A binder for this site on a winged helix-turn-helix domain-containing protein from Pseudomonadaceae faces a mixed chemical surface. Aliphatic residues, prolines and aromatic rings lie among amides and charged groups, many of them arginines, so covering the nonpolar parts also means accommodating polar neighbors that would otherwise face water.

Target sequence: MTRHSSTEQDRKMIEALREGPISTIEAAQNLDIVQPPNTIRRLRNRGFDIRTNWVWQATEPGRPPHRVAKYVLMREAS

The starting design is a helical minibinder of 70 residues: STKKELVKKYLELIYRWRRKRRASSSSSDDDDDDYYADLMAFAQFLLENPDSMSESRLRDIVEDIQDLID

Backbone model:
């Protein structure tokens, strides 16, 4: 199935967040979430308290490093 | 490469979304700023790591952001 239901993606993300912090990369690769920032925004709009921790990732020598968002569930939706 | 071109298209669409949002609701929407930062970081990762995603997944990403704008 190649369907990318937002409801299904939201469910997968919140279930994963209950188990521990998860990065955008892990969500995209391991949970088959198309755009993790979209999923996080929808969850925040539903009242979940999700914090973004930034993790710096090294790149090739001579290129600037970039940051990766790591999401932490702080509180369930009210 | 085709993957890099898809990521460049993704970046273009993120900028277009941001411009459109700022024209209509930019004055006090901190959620838009956080979202933009997340999108840019995700896009930068993809640009630096083109093989982390399949071409089909990169097309899905582009379609997803395009649908948001449209």
């Amino acid at each position: 199935m190649t369907r990318h239901s937002s409801t299904e993606q939201d469910r997968k993300m919140i279930e994963a967040l209950r188990e521990g912090p998860i990065s955008t990369i892990e969500a995209a690769q391991n949970l088959d979430i198309v755009q993790p920032p979209n999923t996080i925004r929808r969850l925040r709009n539903r009242g979940f308290d999700i914090r973004t921790n930034w993790v710096w990732q090294a790149t090739e020598p001579g290129r600037p490093p970039h940051r990766v968002a790591k999401y932490v569930l702080m509180r369930e939706a009210s | 490469s085709t993957k890099k071109e898809l990521v460049k298209k993704y970046l273009e669409l993120i900028y277009r979304w941001r411009r459109k949002r700022r024209a209509s609701s930019s004055s006090s929407d901190d959620d838009d700023d956080d979202y933009y930062a997340d999108l840019m970081a995700f896009a930068q990762f993809l640009l630096e790591n083109p093989d982390s995603m399949s071409e089909s997944r990169l097309r899905d990403i582009v379609e997803d952001i395009q649908d948001l704008i449209d």

All structures and binding changes here are computational predictions, not laboratory measurements. Each round makes replacements in the parent sequence, the best binder design up to that point.

Round 1 tests Tyr10Lys/Leu68Trp. Tyr10 in helix 1 rests against target Gln35 and hydrogen-bonds to it, while Leu68 in helix 3 has no lasting contact. The variant is predicted to be a much weaker binder than the parent sequence. Lys10 keeps the hydrogen bond but not the packing, and Trp68 only grazes target Asn38. Either the lost ring or the added bulk could be responsible.

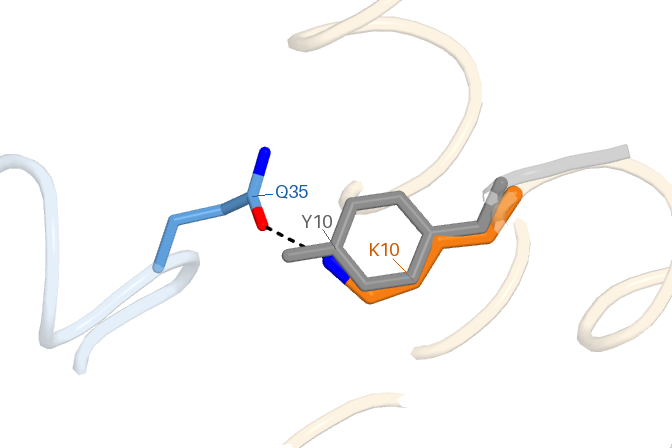
Tyr10Lys beside target Gln35, with the old side chain in gray, the new one in orange and the target in blue. Throughout, dashed lines are the polar contacts of just the one model drawn; the text counts only contacts that most of the models share.

Round 2 applies Ala41Asp in helix 2, where the alanine sits against target Trp54 and Arg67. This yields a looser binder in the prediction. Asp41 keeps both contacts and forms a salt bridge with Arg67, but binder Glu48 leaves target His66. The ion pair may not repay the cost of stripping water from a carboxylate beside an indole ring.

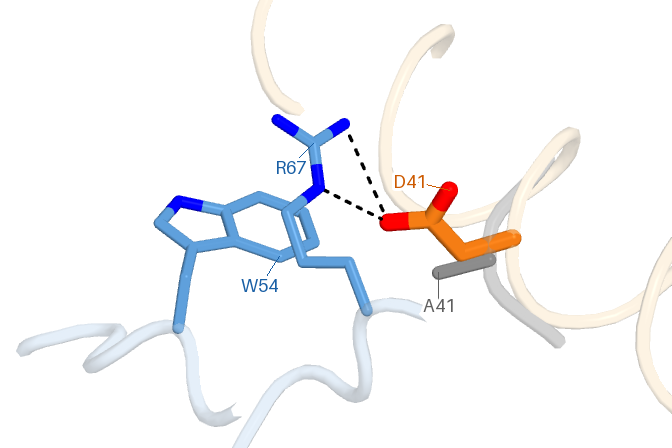
Ala41Asp with target Trp54 and Arg67.

Round 3 introduces Trp17Glu/Phe42Val. Trp17 in helix 1 brushes target Arg41, and Phe42 in helix 2 lies on target Ile25, Ala28 and Pro36. The pair makes predicted binding far worse. The variant cannot be placed reliably on the target, so its contacts are unknown. Valine is plausibly too short to fill the space of the phenyl ring, although Glu17 may contribute.

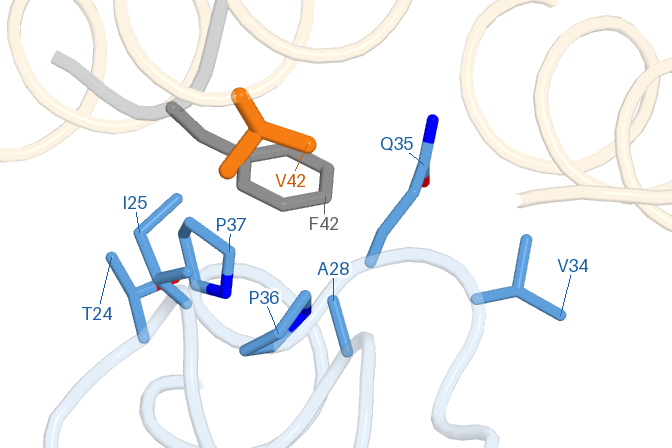
Phe42Val among target residues including Ile25, Ala28 and Pro36.

Round 4 makes Phe45Lys/Glu48Thr in helix 2. Both original residues touch target His66, and Phe45 also covers target Ile25. For computed binding, the combination is strongly detrimental, and no dependable bound arrangement emerges. A charged amine probably suits Ile25 poorly, but the effects of the two replacements are not separated.

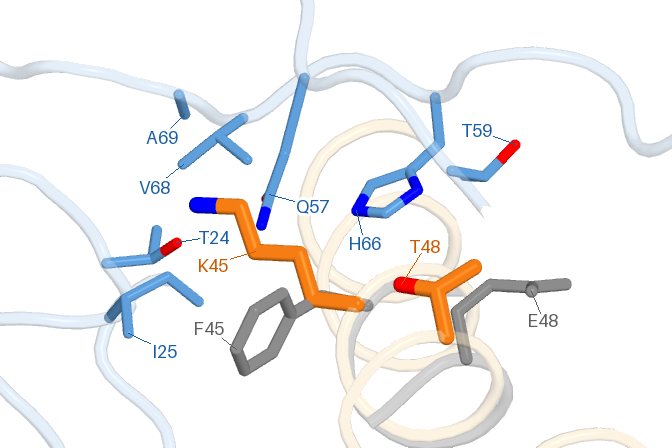
Phe45Lys/Glu48Thr overlaid on the parent pose, near target Ile25, Thr59 and His66.

Round 5 tests Leu39Val, shortening a helix 2 side chain that meets target Pro37. Versus the parent sequence, the variant is predicted to be about as good a binder, and it is not retained. Val39 still reaches Pro37, and binder Asp60 gains a salt bridge with target Arg3. A smaller aliphatic group appears sufficient here.

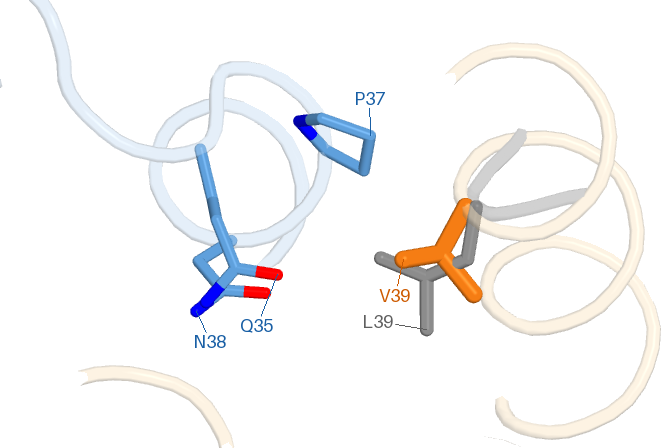
Leu39Val with target Gln35, Pro37 and Asn38.

Round 6 applies Ala41Ser to the alanine facing target Trp54 and Arg67. The variant is expected to roughly equal the parent sequence in binding and is set aside. Ser41 stays against Trp54 and hydrogen-bonds to the Arg67 backbone, while binder Glu63 picks up target Met1. Comparison with aspartate suggests that this position accepts polarity in a small, neutral group.

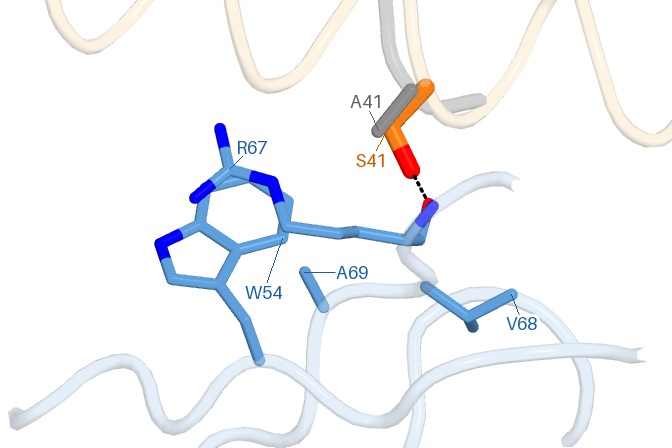
Ala41Ser with target Trp54, Arg67, Val68 and Ala69.

Round 7 introduces Arg57Val/Asp60Ala in helix 3. Arg57 forms a salt bridge with target Asp32 and a hydrogen bond to the backbone of target Ala28, and Asp60 hydrogen-bonds to target His4. Built from the parent sequence, the variant is the weaker binder as modelled. Val57 has no stable partner, Ala60 meets target Val34, and binder Ser52 and Asp64 lose contacts with target Gln29 and Val34, respectively. The combined loss of polar links may explain the decline.

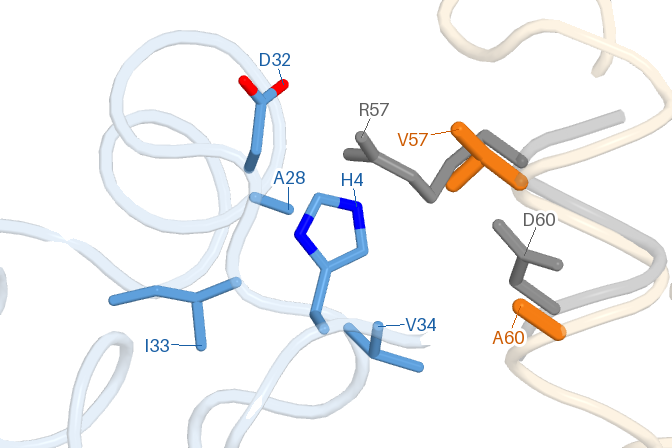
Arg57Val/Asp60Ala near target His4, Ala28, Asp32 and Val34.

Round 8 makes Ile61Lys/Asp64Glu, also in helix 3. Both original residues lie against target Val34 and Gln35, and Asp64 hydrogen-bonds to target Gln35 and Asn38. The replacements yield a far looser predicted binder, with no trustworthy position on the target. A charge beside Val34 could be unfavorable, and the longer glutamate could misalign the hydrogen bonds.

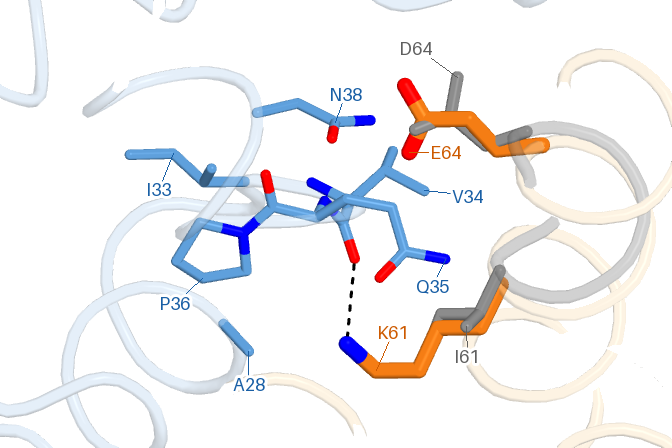
Ile61Lys/Asp64Glu near target Val34, Gln35 and Asn38.

Round 9 tests Gln44Arg at a helix 2 position that only skims target His66. The replacement leaves predicted binding essentially unchanged and is not carried forward. Arg44 makes no persistent contact, consistent with a peripheral position where a charge can remain in water.

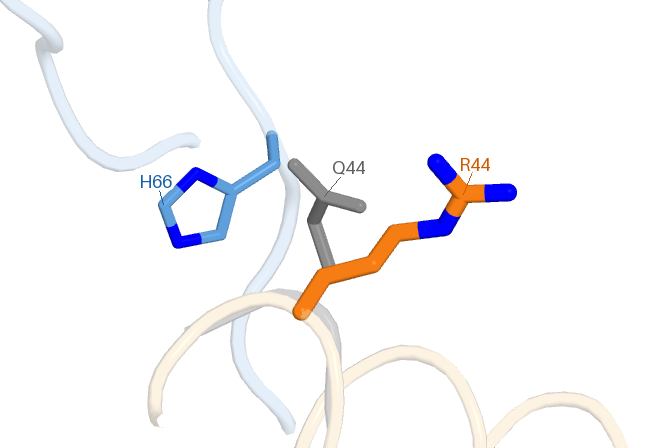
Gln44Arg with target His66.

Round 10 applies Phe42Asn, placing a small amide where the ring meets target Ile25, Ala28 and Pro36. As far as modelled binding goes, this is severely detrimental. Asn42 makes only glancing contact with target Thr24 and Val34, and binder Glu48, Ser52 and Met53 also lose interactions. This single replacement suggests that the phenyl ring anchors the surrounding interface by filling a nonpolar patch.

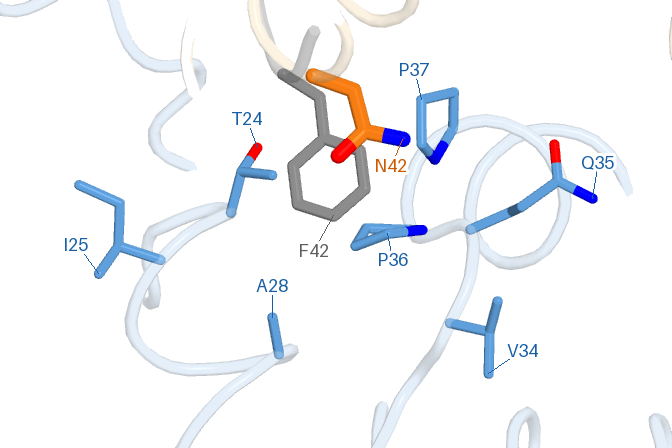
Phe42Asn among target residues including Thr24, Ile25, Ala28, Val34 and Pro36.

Round 11 introduces Tyr35Phe in helix 2. The tyrosine lies across target Pro37, Asn38 and Arg41 and hydrogen-bonds to Asn38. Versus the parent sequence, the variant is predicted to be the stronger binder, and it becomes the new parent sequence. Phe35 keeps the packing without the hydrogen bond. Binder Leu39 and Phe42 now reach target Gln35, and Phe42 adds target Pro37, while binder Met53 and Ile61 release target Gln29 and Gln35, respectively. The hydroxyl may have cost more in desolvation than its bond returned, and removing it may let helix 2 settle more closely.

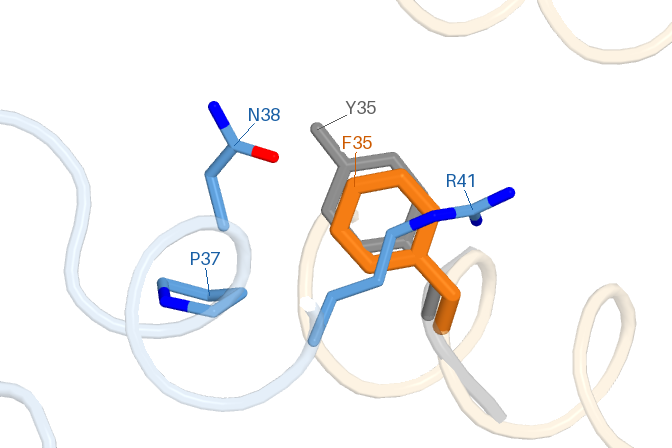
Tyr35Phe with target Pro37, Asn38 and Arg41.

Round 12 makes Glu48Arg/Arg57Thr. In the new parent sequence, Glu48 forms a salt bridge with target Arg63, while Arg57 pairs with target Asp32 and touches target Val34. The variant is expected to bind about as well and is not kept. Arg48 sits near the like charge of Arg63, but it hydrogen-bonds to the backbone of target Pro64 and leans on target His66. Thr57 has no regular contact, and the links from binder Asp32 to target Arg41 and from binder Asp60 to target His4 disappear. Either the new contacts compensate or the lost ones contribute little, which cautions against blaming round 7 on any one polar link.

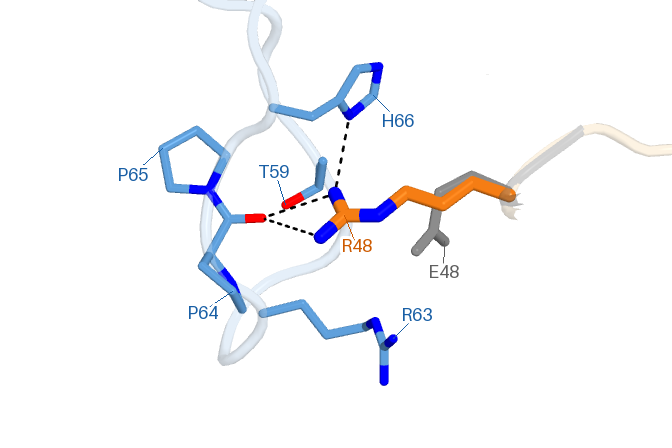
Glu48Arg near target Arg63, Pro64 and His66.

Round 13 tests Asn49Glu in the loop after helix 2, where the asparagine has no consistent target partner. The variant is computed to be neither stronger nor weaker as a binder, and the parent sequence stands. Glu49 is likewise unengaged, which probably explains the lack of effect.

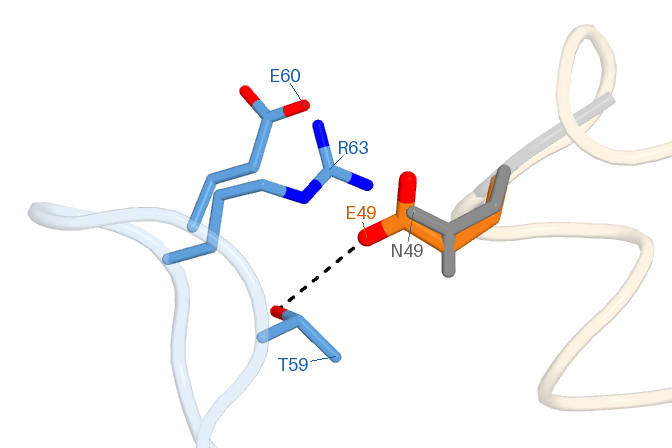
Asn49Glu with target Thr59, Glu60 and Arg63.

Round 14 applies Asp38Arg/Phe45Met in helix 2. Asp38 touches target Pro37 and Tyr71, hydrogen-bonding to the latter, and Phe45 rests on target Ile25. The pair yields a much looser binder in the prediction, and the complex is too uncertain to assign contacts. Arginine may be too large, or repelled by nearby target Arg44, and methionine may be a poor substitute for the ring.

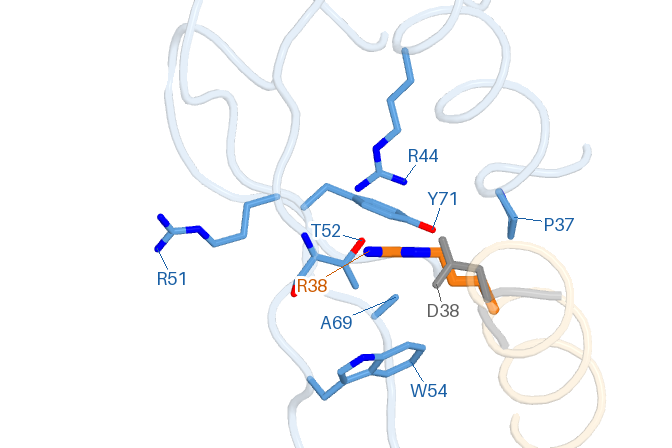
Asp38Arg overlaid on the parent pose, near target Pro37, Arg44, Trp54 and Tyr71.

Round 15 introduces Ile65Met at a helix 3 position in marginal contact with target Gln35. The variant is predicted to bind much as before and is not adopted. Met65 settles against Gln35, but binder Leu39 and Phe42 lose that residue, and binder Asp64 loses its hydrogen bond to target Asn38. The gain and losses appear to cancel.

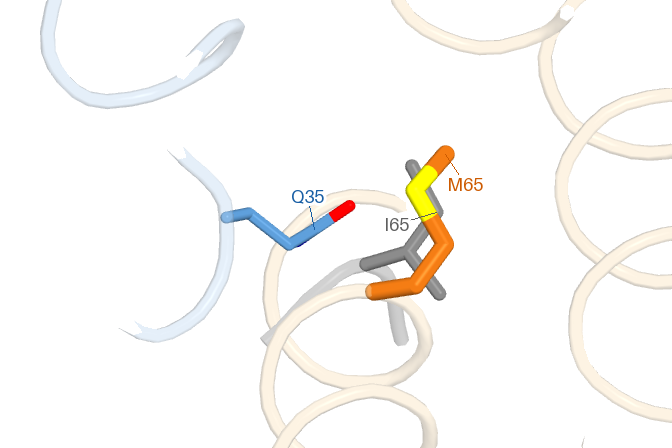
Ile65Met with target Gln35.

Round 16 makes Asp38Ser/Asn49Glu. Asp38 contacts target Pro37 and Tyr71, whereas Asn49 lacks a steady partner. For predicted binding, the combination is beneficial, and both replacements are carried forward. Ser38 keeps the Pro37 contact and the hydrogen bond to Tyr71. Glu49 now forms a salt bridge with target Arg63 and hydrogen bonds with target Thr59 and His66. Binder Asp34 gains a salt bridge with target Arg44 and a hydrogen bond to target Thr52, and binder Phe45 reaches Thr59, although binder Phe42 gives up target Gln35 and Pro37. Because Asn49Glu alone is neutral, the smaller, uncharged Ser38 may permit a shift that brings both acidic residues to their partners. Whether Asp38Ser would suffice alone is untested.

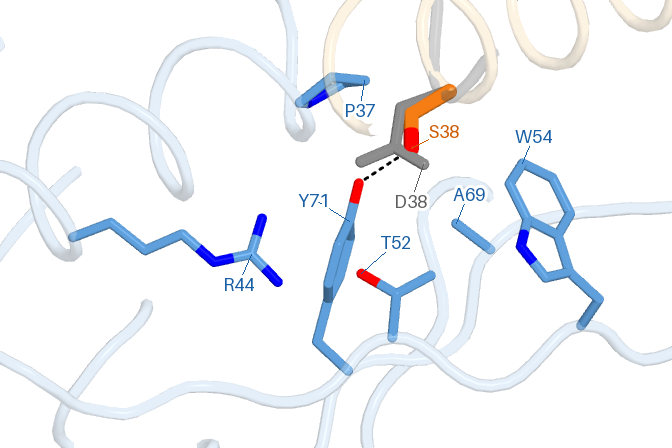
Asp38Ser near target Pro37, Arg44, Thr52 and Tyr71.

The best design overall carries Tyr35Phe/Asp38Ser/Asn49Glu. It is predicted to bind far better than the starting design, with a confidently modelled interface.

Final sequence: STKKELVKKYLELIYRWRRKRRASSSSSDDDDDDFYASLMAFAQFLLEEPDSMSESRLRDIVEDIQDLID

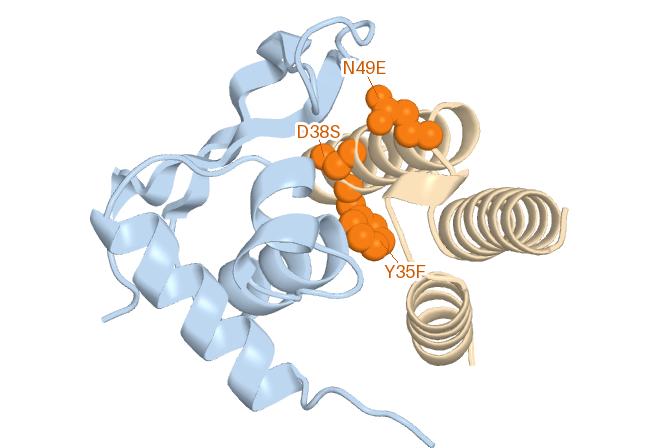
The whole final complex, with the target in pale blue, the binder in pale orange and the Tyr35Phe/Asp38Ser/Asn49Glu side chains as orange spheres.

The predictions favor a nonpolar face on binder helix 2. The clearest need is a large hydrophobic side chain at position 42, where phenylalanine covers target Ala28 and Pro36. Phenylalanine is preferred to tyrosine at 35, over target Pro37, Asn38 and Arg41, and either leucine or valine serves at 39. Small neutral residues suit position 41 against target Trp54. Serine at 38, bonded to target Tyr71, is favored together with glutamate at 49, an arrangement in which binder Asp34 and Glu49 meet target Arg44 and Arg63.

On the less direct evidence of paired replacements, the predictions also favor keeping binder Phe45 on target Ile25, and binder Tyr10, Ile61 and Asp64 around target Val34, Gln35 and Asn38. Binder positions 44 and 65 appear more tolerant. The features to avoid are a small or polar residue at 42, a carboxylate at 41, joint truncation of Arg57 and Asp60 and, more tentatively, positive charge at 10, 38, 45 or 61.